Substitutions in a minibinder against a bacterial histidine kinase

Target, a bacterial histidine kinase (possibly a single domain): MEPTELSVEWVCRRIVEEAHDAVIFADREGKIRLWNTGAEETFGYTAEEALGQSLDLIIPEKHRPSHWAGYYWVMETGVTRYGRDLLKVPALRKDGRRISIEFTIVPVKDGTGRMLGIAAIIRDVTRRWEEEKALRTRLAELEARLTATD

Starting binder, 71 residues: DEEDEEDDLQVMVTHLMIVKGYKSEGKEKGIEEYKKIIAKSSPKLVKQFDVVLENVDKYSYDELLELARKV

Structure prediction before any mutation:
């Protein structure tokens, strides 16, 4: 049932749920508690499949130890001052394909300042990453040819 | 394998950006634990880790990634 008057809470919920950028929230243990439409599109898991699962679901196995070390450190310390930079990592879709994502994080704390978990706002940037990688490869090849001709 | 090395660098820089502020909060011990994990799983990145961490408050993500590539 839609409200008769707009509330900020209702509008925020609609924005989060319908956004095409992925919005996820994971609790202190890294269990997924929010997974919007954008997350379903980006990672290929439905909310039903993702909710309650570990963030391991989307993290390449090689990177899981470093991810969890940092994740738990943030949960224990509450130190989250990375600023507004877009962060970049590889991730895995349900079908096993590697994608590149950019994201910002939002620490979620209770009234005493204790960490409850971390939200992330995520965009799939795989095409841009591939284009940038191709350009770097071409630059390295050209530089090598110039050095060889000296 | 070169693709994997680039991914490893990006992950390292990302994780150091996430723990930015550790010195001002007096949480240096937790960073040593992260460094031990890198040394075991990606021993080629230990030098890059030190360089990036030393400069993490000074530069953006892209600048830190570029710095790490030069090490």
């Amino acid at each position: 049932m839609e409200p008769t008057e707009l509330s900020v809470e209702w509008v925020c919920r609609r924005i989060v749920e319908e956004a095409h950028d992925a919005v996820i929230f994971a609790d202190r243990e890294g269990k997924i508690r929010l997974w919007n439409t954008g997350a379903e599109e980006t990672f290929g898991y439905t909310a039903e499949e993702a909710l309650g699962q570990s963030l391991d679901l989307i993290i390449p196995e090689k990177h899981r130890p470093s991810h969890w070390a940092g994740y738990y450190w943030v949960m224990e310390t509450g130190v989250t001052r990375y600023g507004r930079d877009l962060l970049k990592v590889p991730a895995l879709r349900k079908d096993g394909r590697r994608i590149s994502i950019e994201f910002t994080i939002v620490p979620v704390k209770d009234g005493t300042g204790r960490m409850l978990g971390i939200a992330a706002i995520i965009r799939d940037v795989t095409r841009r990453w591939e284009e940038e990688k191709a350009l770097r490869t071409r630059l390295a090849e050209l530089e090598a040819r110039l050095t060889a001709t000296d | 394998d070169e693709e994997d090395e680039e991914d490893d660098l990006q992950v390292m820089v990302t994780h150091l950006m996430i723990v930015k502020g550790y010195k001002s909060e007096g949480k240096e011990k937790g960073i040593e634990e992260y460094k031990k994990i890198i040394a075991k799983s990606s021993p080629k990145l230990v030098k890059q880790f030190d360089v990036v961490l030393e400069n993490v408050d000074k530069y953006s993500y892209d600048e830190l990634l570029e710095l790490a590539r030069k090490v």

The site combined a target strand running from Leu87 to Pro90, a helical stretch from Lys62 to Trp73, and the loop between them. The binder's first helix lay across it, with an acidic tip facing the target's Arg98, Lys133 and Arg136, while its second and fourth helices added flanking contacts.

Nothing here was measured: the structures were predicted, and every statement about binding was inferred from them. Each variant carried substitutions in the template, meaning the best binder so far, and was compared with it. Only a variant that ranked higher was carried forward.

H15F with K27A ranked lower than the starting design. In the first helix, His15 had rested against the target's Ser66 and His67, whereas phenylalanine met Ala69 and Gly70. Ala27, in the second helix, still reached target Trp73. A polar ring may have suited position 15 better, but neither substitution was tested alone.

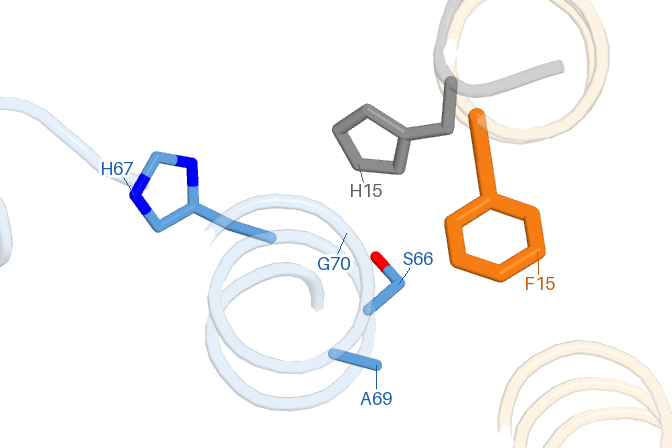
H15F, with the old side chain in gray, the new in orange, and target Ser66, His67, Ala69 and Gly70 in blue. Only one of the repeated predictions is pictured each time, with dashes for its possible hydrogen bonds; a bond that most other predictions lack is treated as absent in the text.

K20S with E25K left predicted binding about the same. Binder loop position 20 largely withdrew from target Arg81 and Tyr82, and the charge reversal at 25 removed a salt bridge to Arg81. These loop contacts apparently contributed little.

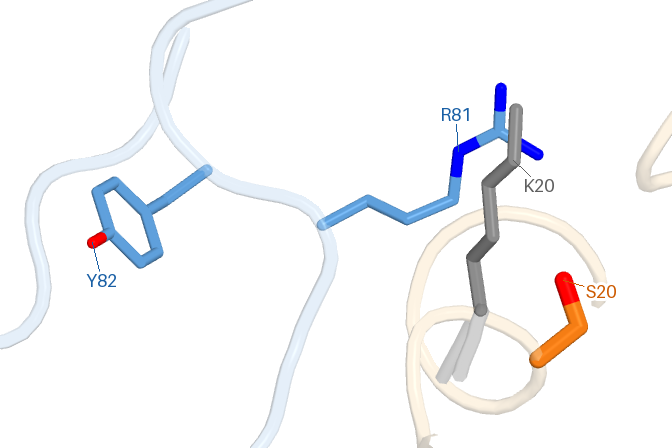
K20S beside target Arg81 and Tyr82.

E6D ranked level with the template. The shorter acid lost the first helix's salt bridge to target Arg136 and only grazed Trp129. Surface ion pairs often add little, because water competes for both charges.

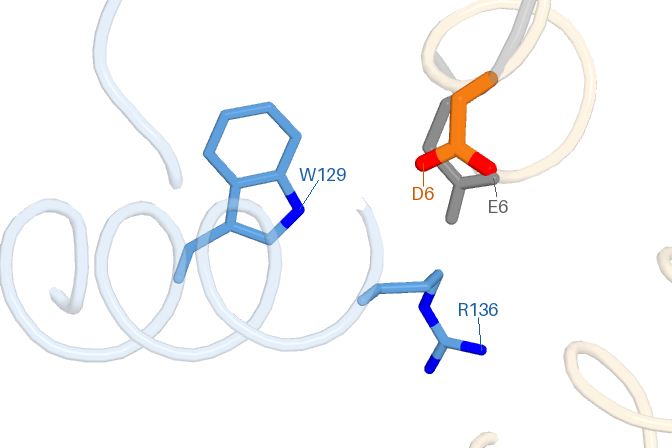
E6D with target Trp129 and Arg136.

D8P was predicted to bind far more weakly. Asp8 had formed a salt bridge with target Lys62, but the variant could not be placed reliably, leaving its contacts unknown. Proline lacks the backbone hydrogen that helices use for bonding, so it plausibly disrupted the first helix.

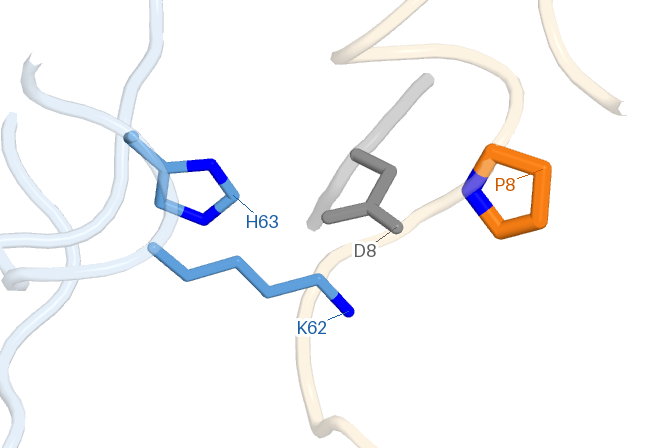
D8P laid onto the template's pose, near target Lys62 and His63.

Together, Y34D and I38A were predicted to diminish binding. Both shrank second-helix side chains near target Ser66, against which Tyr34 had rested. The first helix also lost contacts with target His67, Phe103 and Ile105, suggesting that second-helix bulk helped to seat it.

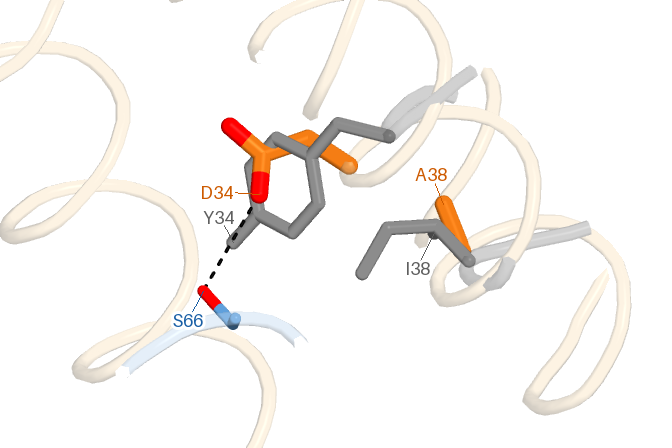
Y34D and I38A near target Ser66, with the old binder laid onto the new pose.

M17F ranked higher and became the template. In the first helix, methionine had touched target Asp85 and Leu87; phenylalanine kept both and added Tyr82, which the binder's Ile18 now reached too. A rigid aromatic ring probably fitted this loop surface better than a flexible chain, outweighing contacts lost by the binder's Glu3 and Thr14.

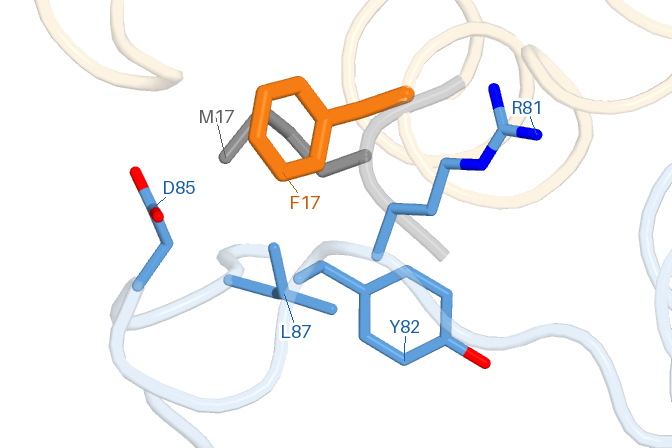
M17F among target Arg81, Tyr82, Asp85 and Leu87.

The variant carrying D8Y and I18W was expected to be a weaker binder than this new template. Tyr8 stayed against target Lys62 and His63 but lost aspartate's salt bridge and hydrogen bond to them. Trp18 traded target Tyr82 and Leu87 for a wider patch including Gly70, Tyr71, Val74, Ile105 and Ile118. Broader contact was not enough, though either substitution could have caused the decline.

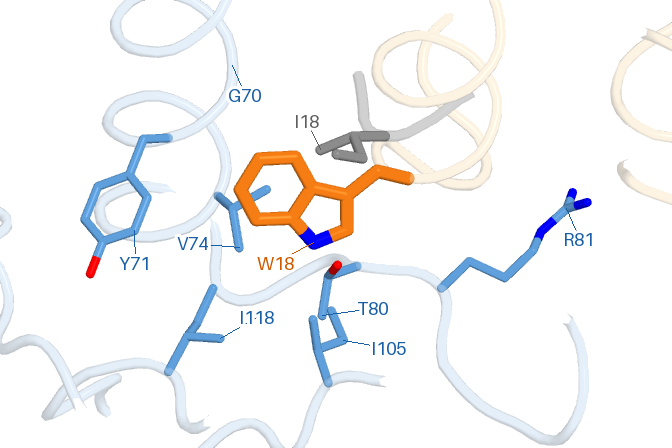
I18W with target Gly70, Tyr71, Val74, Ile105 and Ile118.

Q10K with F17E ranked far lower. Position 10 moved from target Lys88 to Ser100 and Trp129. Glu17 gave up the ring's contacts and put a negative charge near target Asp85. Lost packing and repulsion at 17 offered the likeliest explanation, although the lysine may have contributed.

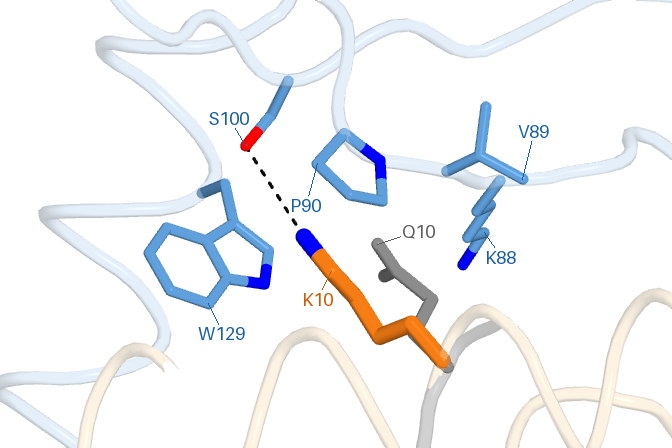
Q10K with target Lys88, Ser100 and Trp129.

V11A was predicted to bind more weakly. Midway along the first helix, valine had touched target His63 and Pro90, whereas alanine reached only His63. Valine's branched, nonpolar side chain seemed to fill the space between the target's helix and strand.

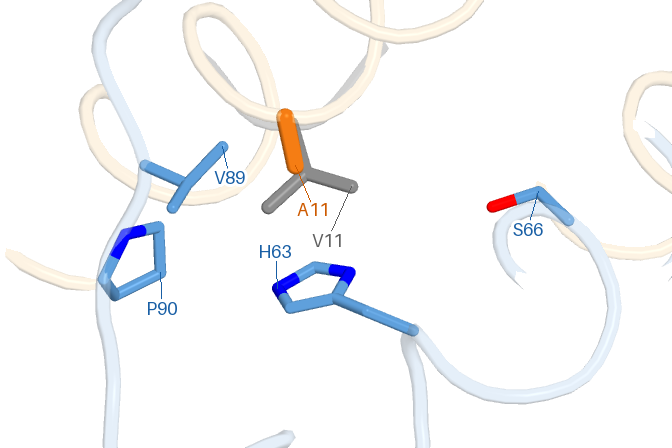
V11A among target His63, Ser66, Val89 and Pro90.

Combining V11N and R69W gave a lower-ranking variant. Asn11, like alanine, missed target Pro90. In the fourth helix, Trp69 kept contact with target Arg136 while removing a close pairing of positive charges. Any benefit there was perhaps outweighed by the loss of valine.

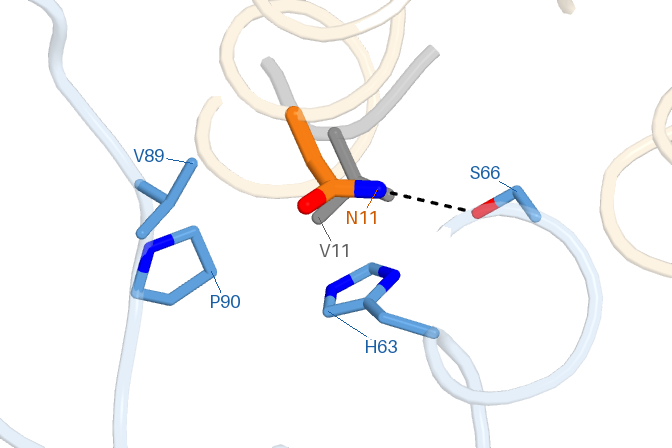
V11N among target His63, Ser66, Val89 and Pro90.

Q10E made no appreciable difference to predicted binding. The side chain left target Lys88 and hydrogen-bonded to Trp129, so this first-helix position appeared able to swap partners at little cost.

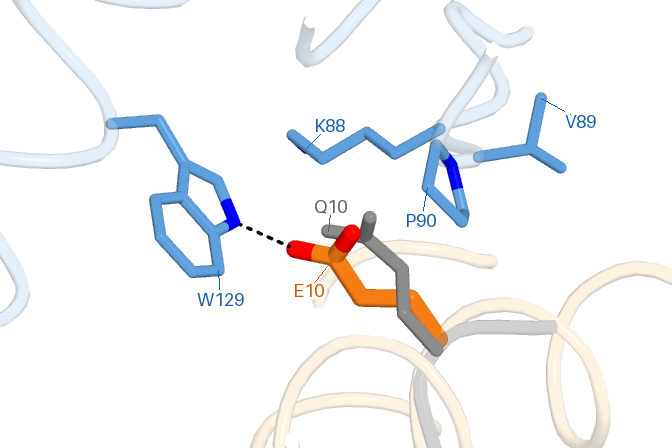
Q10E with target Lys88, Pro90 and Trp129.

E25I with Y61F was expected to give a weaker binder. Loop position 25 lost only marginal contacts. In the fourth helix, Phe61 still lay against target Asp85, Leu87 and Lys88, but lacked the hydroxyl that had bonded to the Lys88 backbone. Since position 25 had tolerated lysine earlier, the missing bond was the likelier cause.

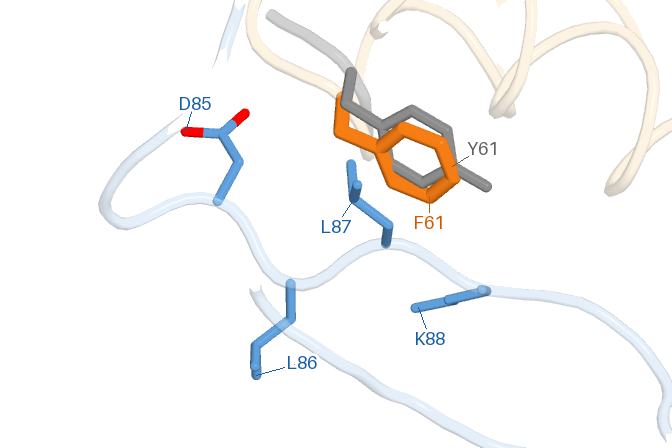
Y61F beside target Asp85, Leu86, Leu87 and Lys88.

With K20Y, the ranking hardly moved. Lysine had leaned on target Arg81, while tyrosine found no lasting partner, again suggesting that this loop side chain was dispensable.

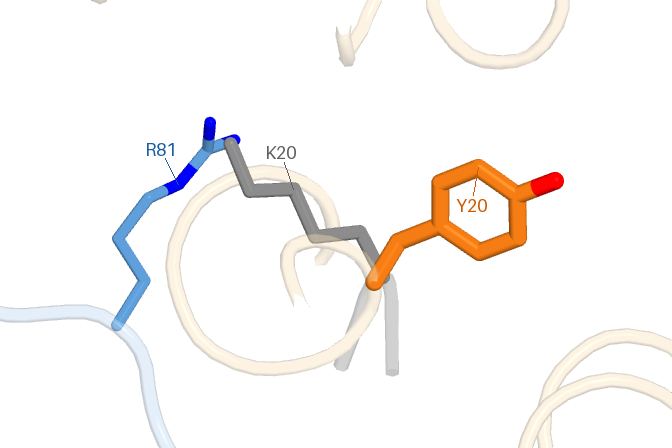
K20Y near target Arg81.

T14D was predicted to diminish binding sharply. Aspartate kept threonine's hydrogen bond to the target's Lys88 backbone and its contact with Val89, so local contacts did not explain the drop. Burying a charge against the strand may have been costly, and nearby binder residues lost interactions with target Ser66, Trp73 and Tyr82.

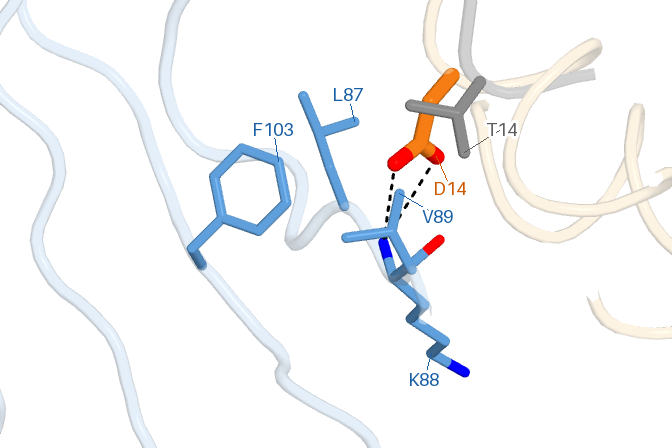
T14D with target Leu87, Lys88, Val89 and Phe103.

Y61D with D62E ranked far below the template. Asp61 exchanged tyrosine's packing and hydrogen bonds at target Asp85, Leu87 and Lys88 for a salt bridge to Arg81, and position 62 lost its bridge to target Lys88. The binder shifted, carrying Phe17 toward target Trp73 and Val74. The original fourth-helix pair had probably anchored the pose.

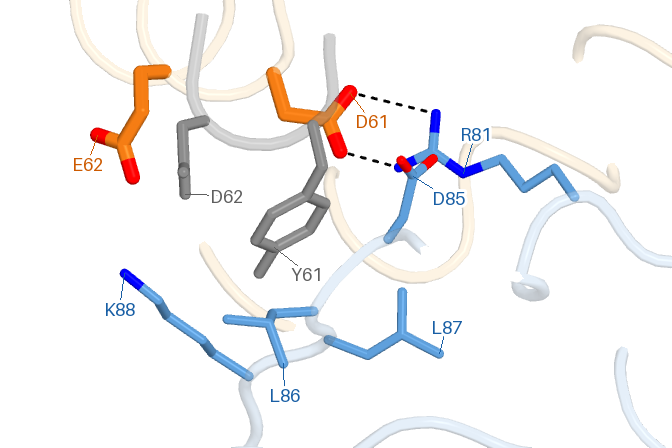
Y61D and D62E with target Arg81, Asp85, Leu87 and Lys88.

I18L with G30L was predicted to bind more tightly, and both joined M17F in the template. Leu18 kept target Tyr82 and exchanged Leu87 for Gly70 and Val74. In the second helix, Leu30 reached target Ala69 and Trp73, where glycine had made no lasting contact. Covering this hydrophobic helix face plausibly helped, as might leucine's greater preference for helices, but neither substitution could be credited alone.

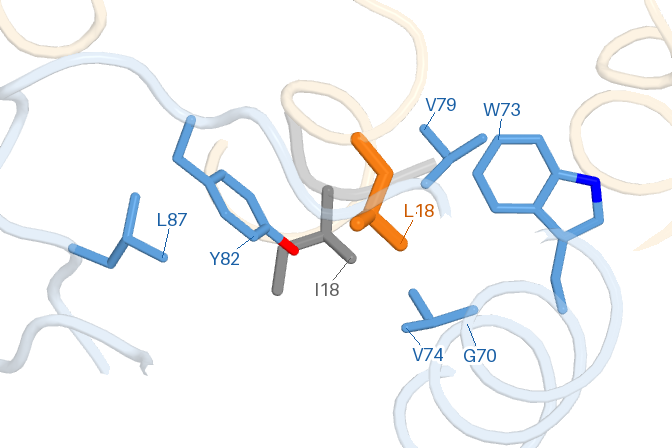
I18L among target Gly70, Trp73, Val74, Tyr82 and Leu87.

Y22N ranked about even with the updated template. This binder loop residue switched from target Val79 to Trp73, apparently without needing an aromatic ring.

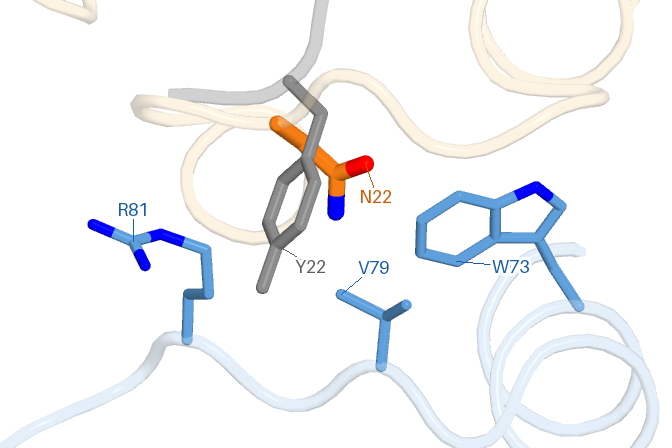
Y22N near target Trp73, Val79 and Arg81.

D8S with Q10V was expected to bind about as well as the template. Ser8 replaced the salt bridge to target Lys62 with a hydrogen bond, while the binder's Asp4 took over the bridge, perhaps compensating. Val10 kept glutamine's contact with target Lys88.

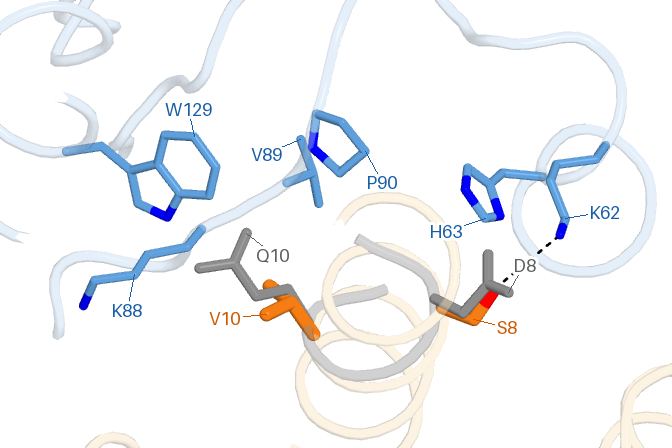
D8S and Q10V with target Lys62, His63, Lys88 and Trp129.

Y22H left the ranking essentially unchanged. Histidine retained target Val79 and added Trp73, while contacts at the binder's Phe17 and Leu18 rearranged. Position 22 again seemed permissive.

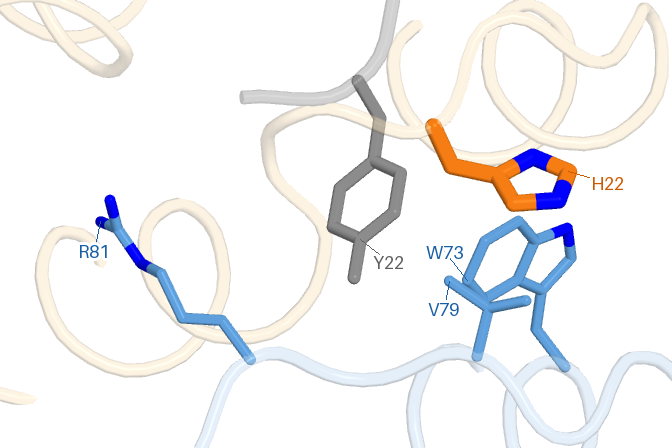
Y22H near target Trp73, Val79 and Arg81.

The best design overall carried M17F, I18L and G30L. It ranked far higher than the start, and its interface was predicted with confidence.

Final binder: DEEDEEDDLQVMVTHLFLVKGYKSEGKEKLIEEYKKIIAKSSPKLVKQFDVVLENVDKYSYDELLELARKV

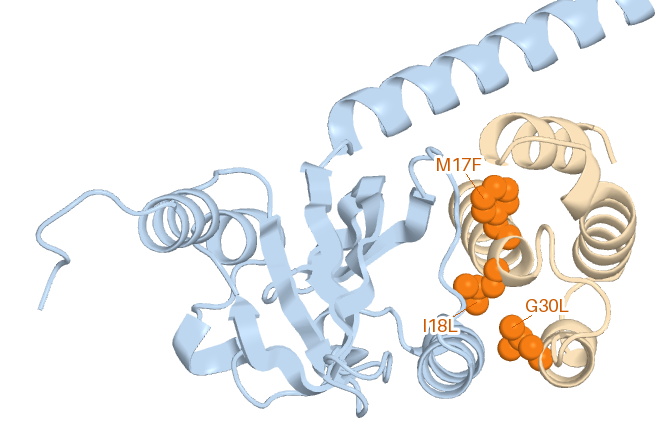
The final complex, with the target in pale blue, the binder in pale orange, and the M17F, I18L and G30L side chains as orange spheres.

Against this target, the predictions favored hydrophobic coverage beside a few well-placed hydrogen bonds. On the binder, that meant an aromatic ring at 17 against target Tyr82 and Asp85, leucines at 18 and 30 together covering the target helix from Ala69 to Val74, and valine at 11 reaching target Pro90. Neutral Thr14 and Tyr61 both bonded to the target's Lys88 backbone. Paired substitutions also supported, less directly, keeping the binder's His15 and Tyr34 against target Ser66, and its Asp62 opposite target Lys88.

Binder positions 6, 10, 20 and 22 offered room for change. The predictions disfavored proline at 8, aspartate at 14 and alanine at 11, along with variants that put an acid in place of the aromatic rings at 17, 34 or 61.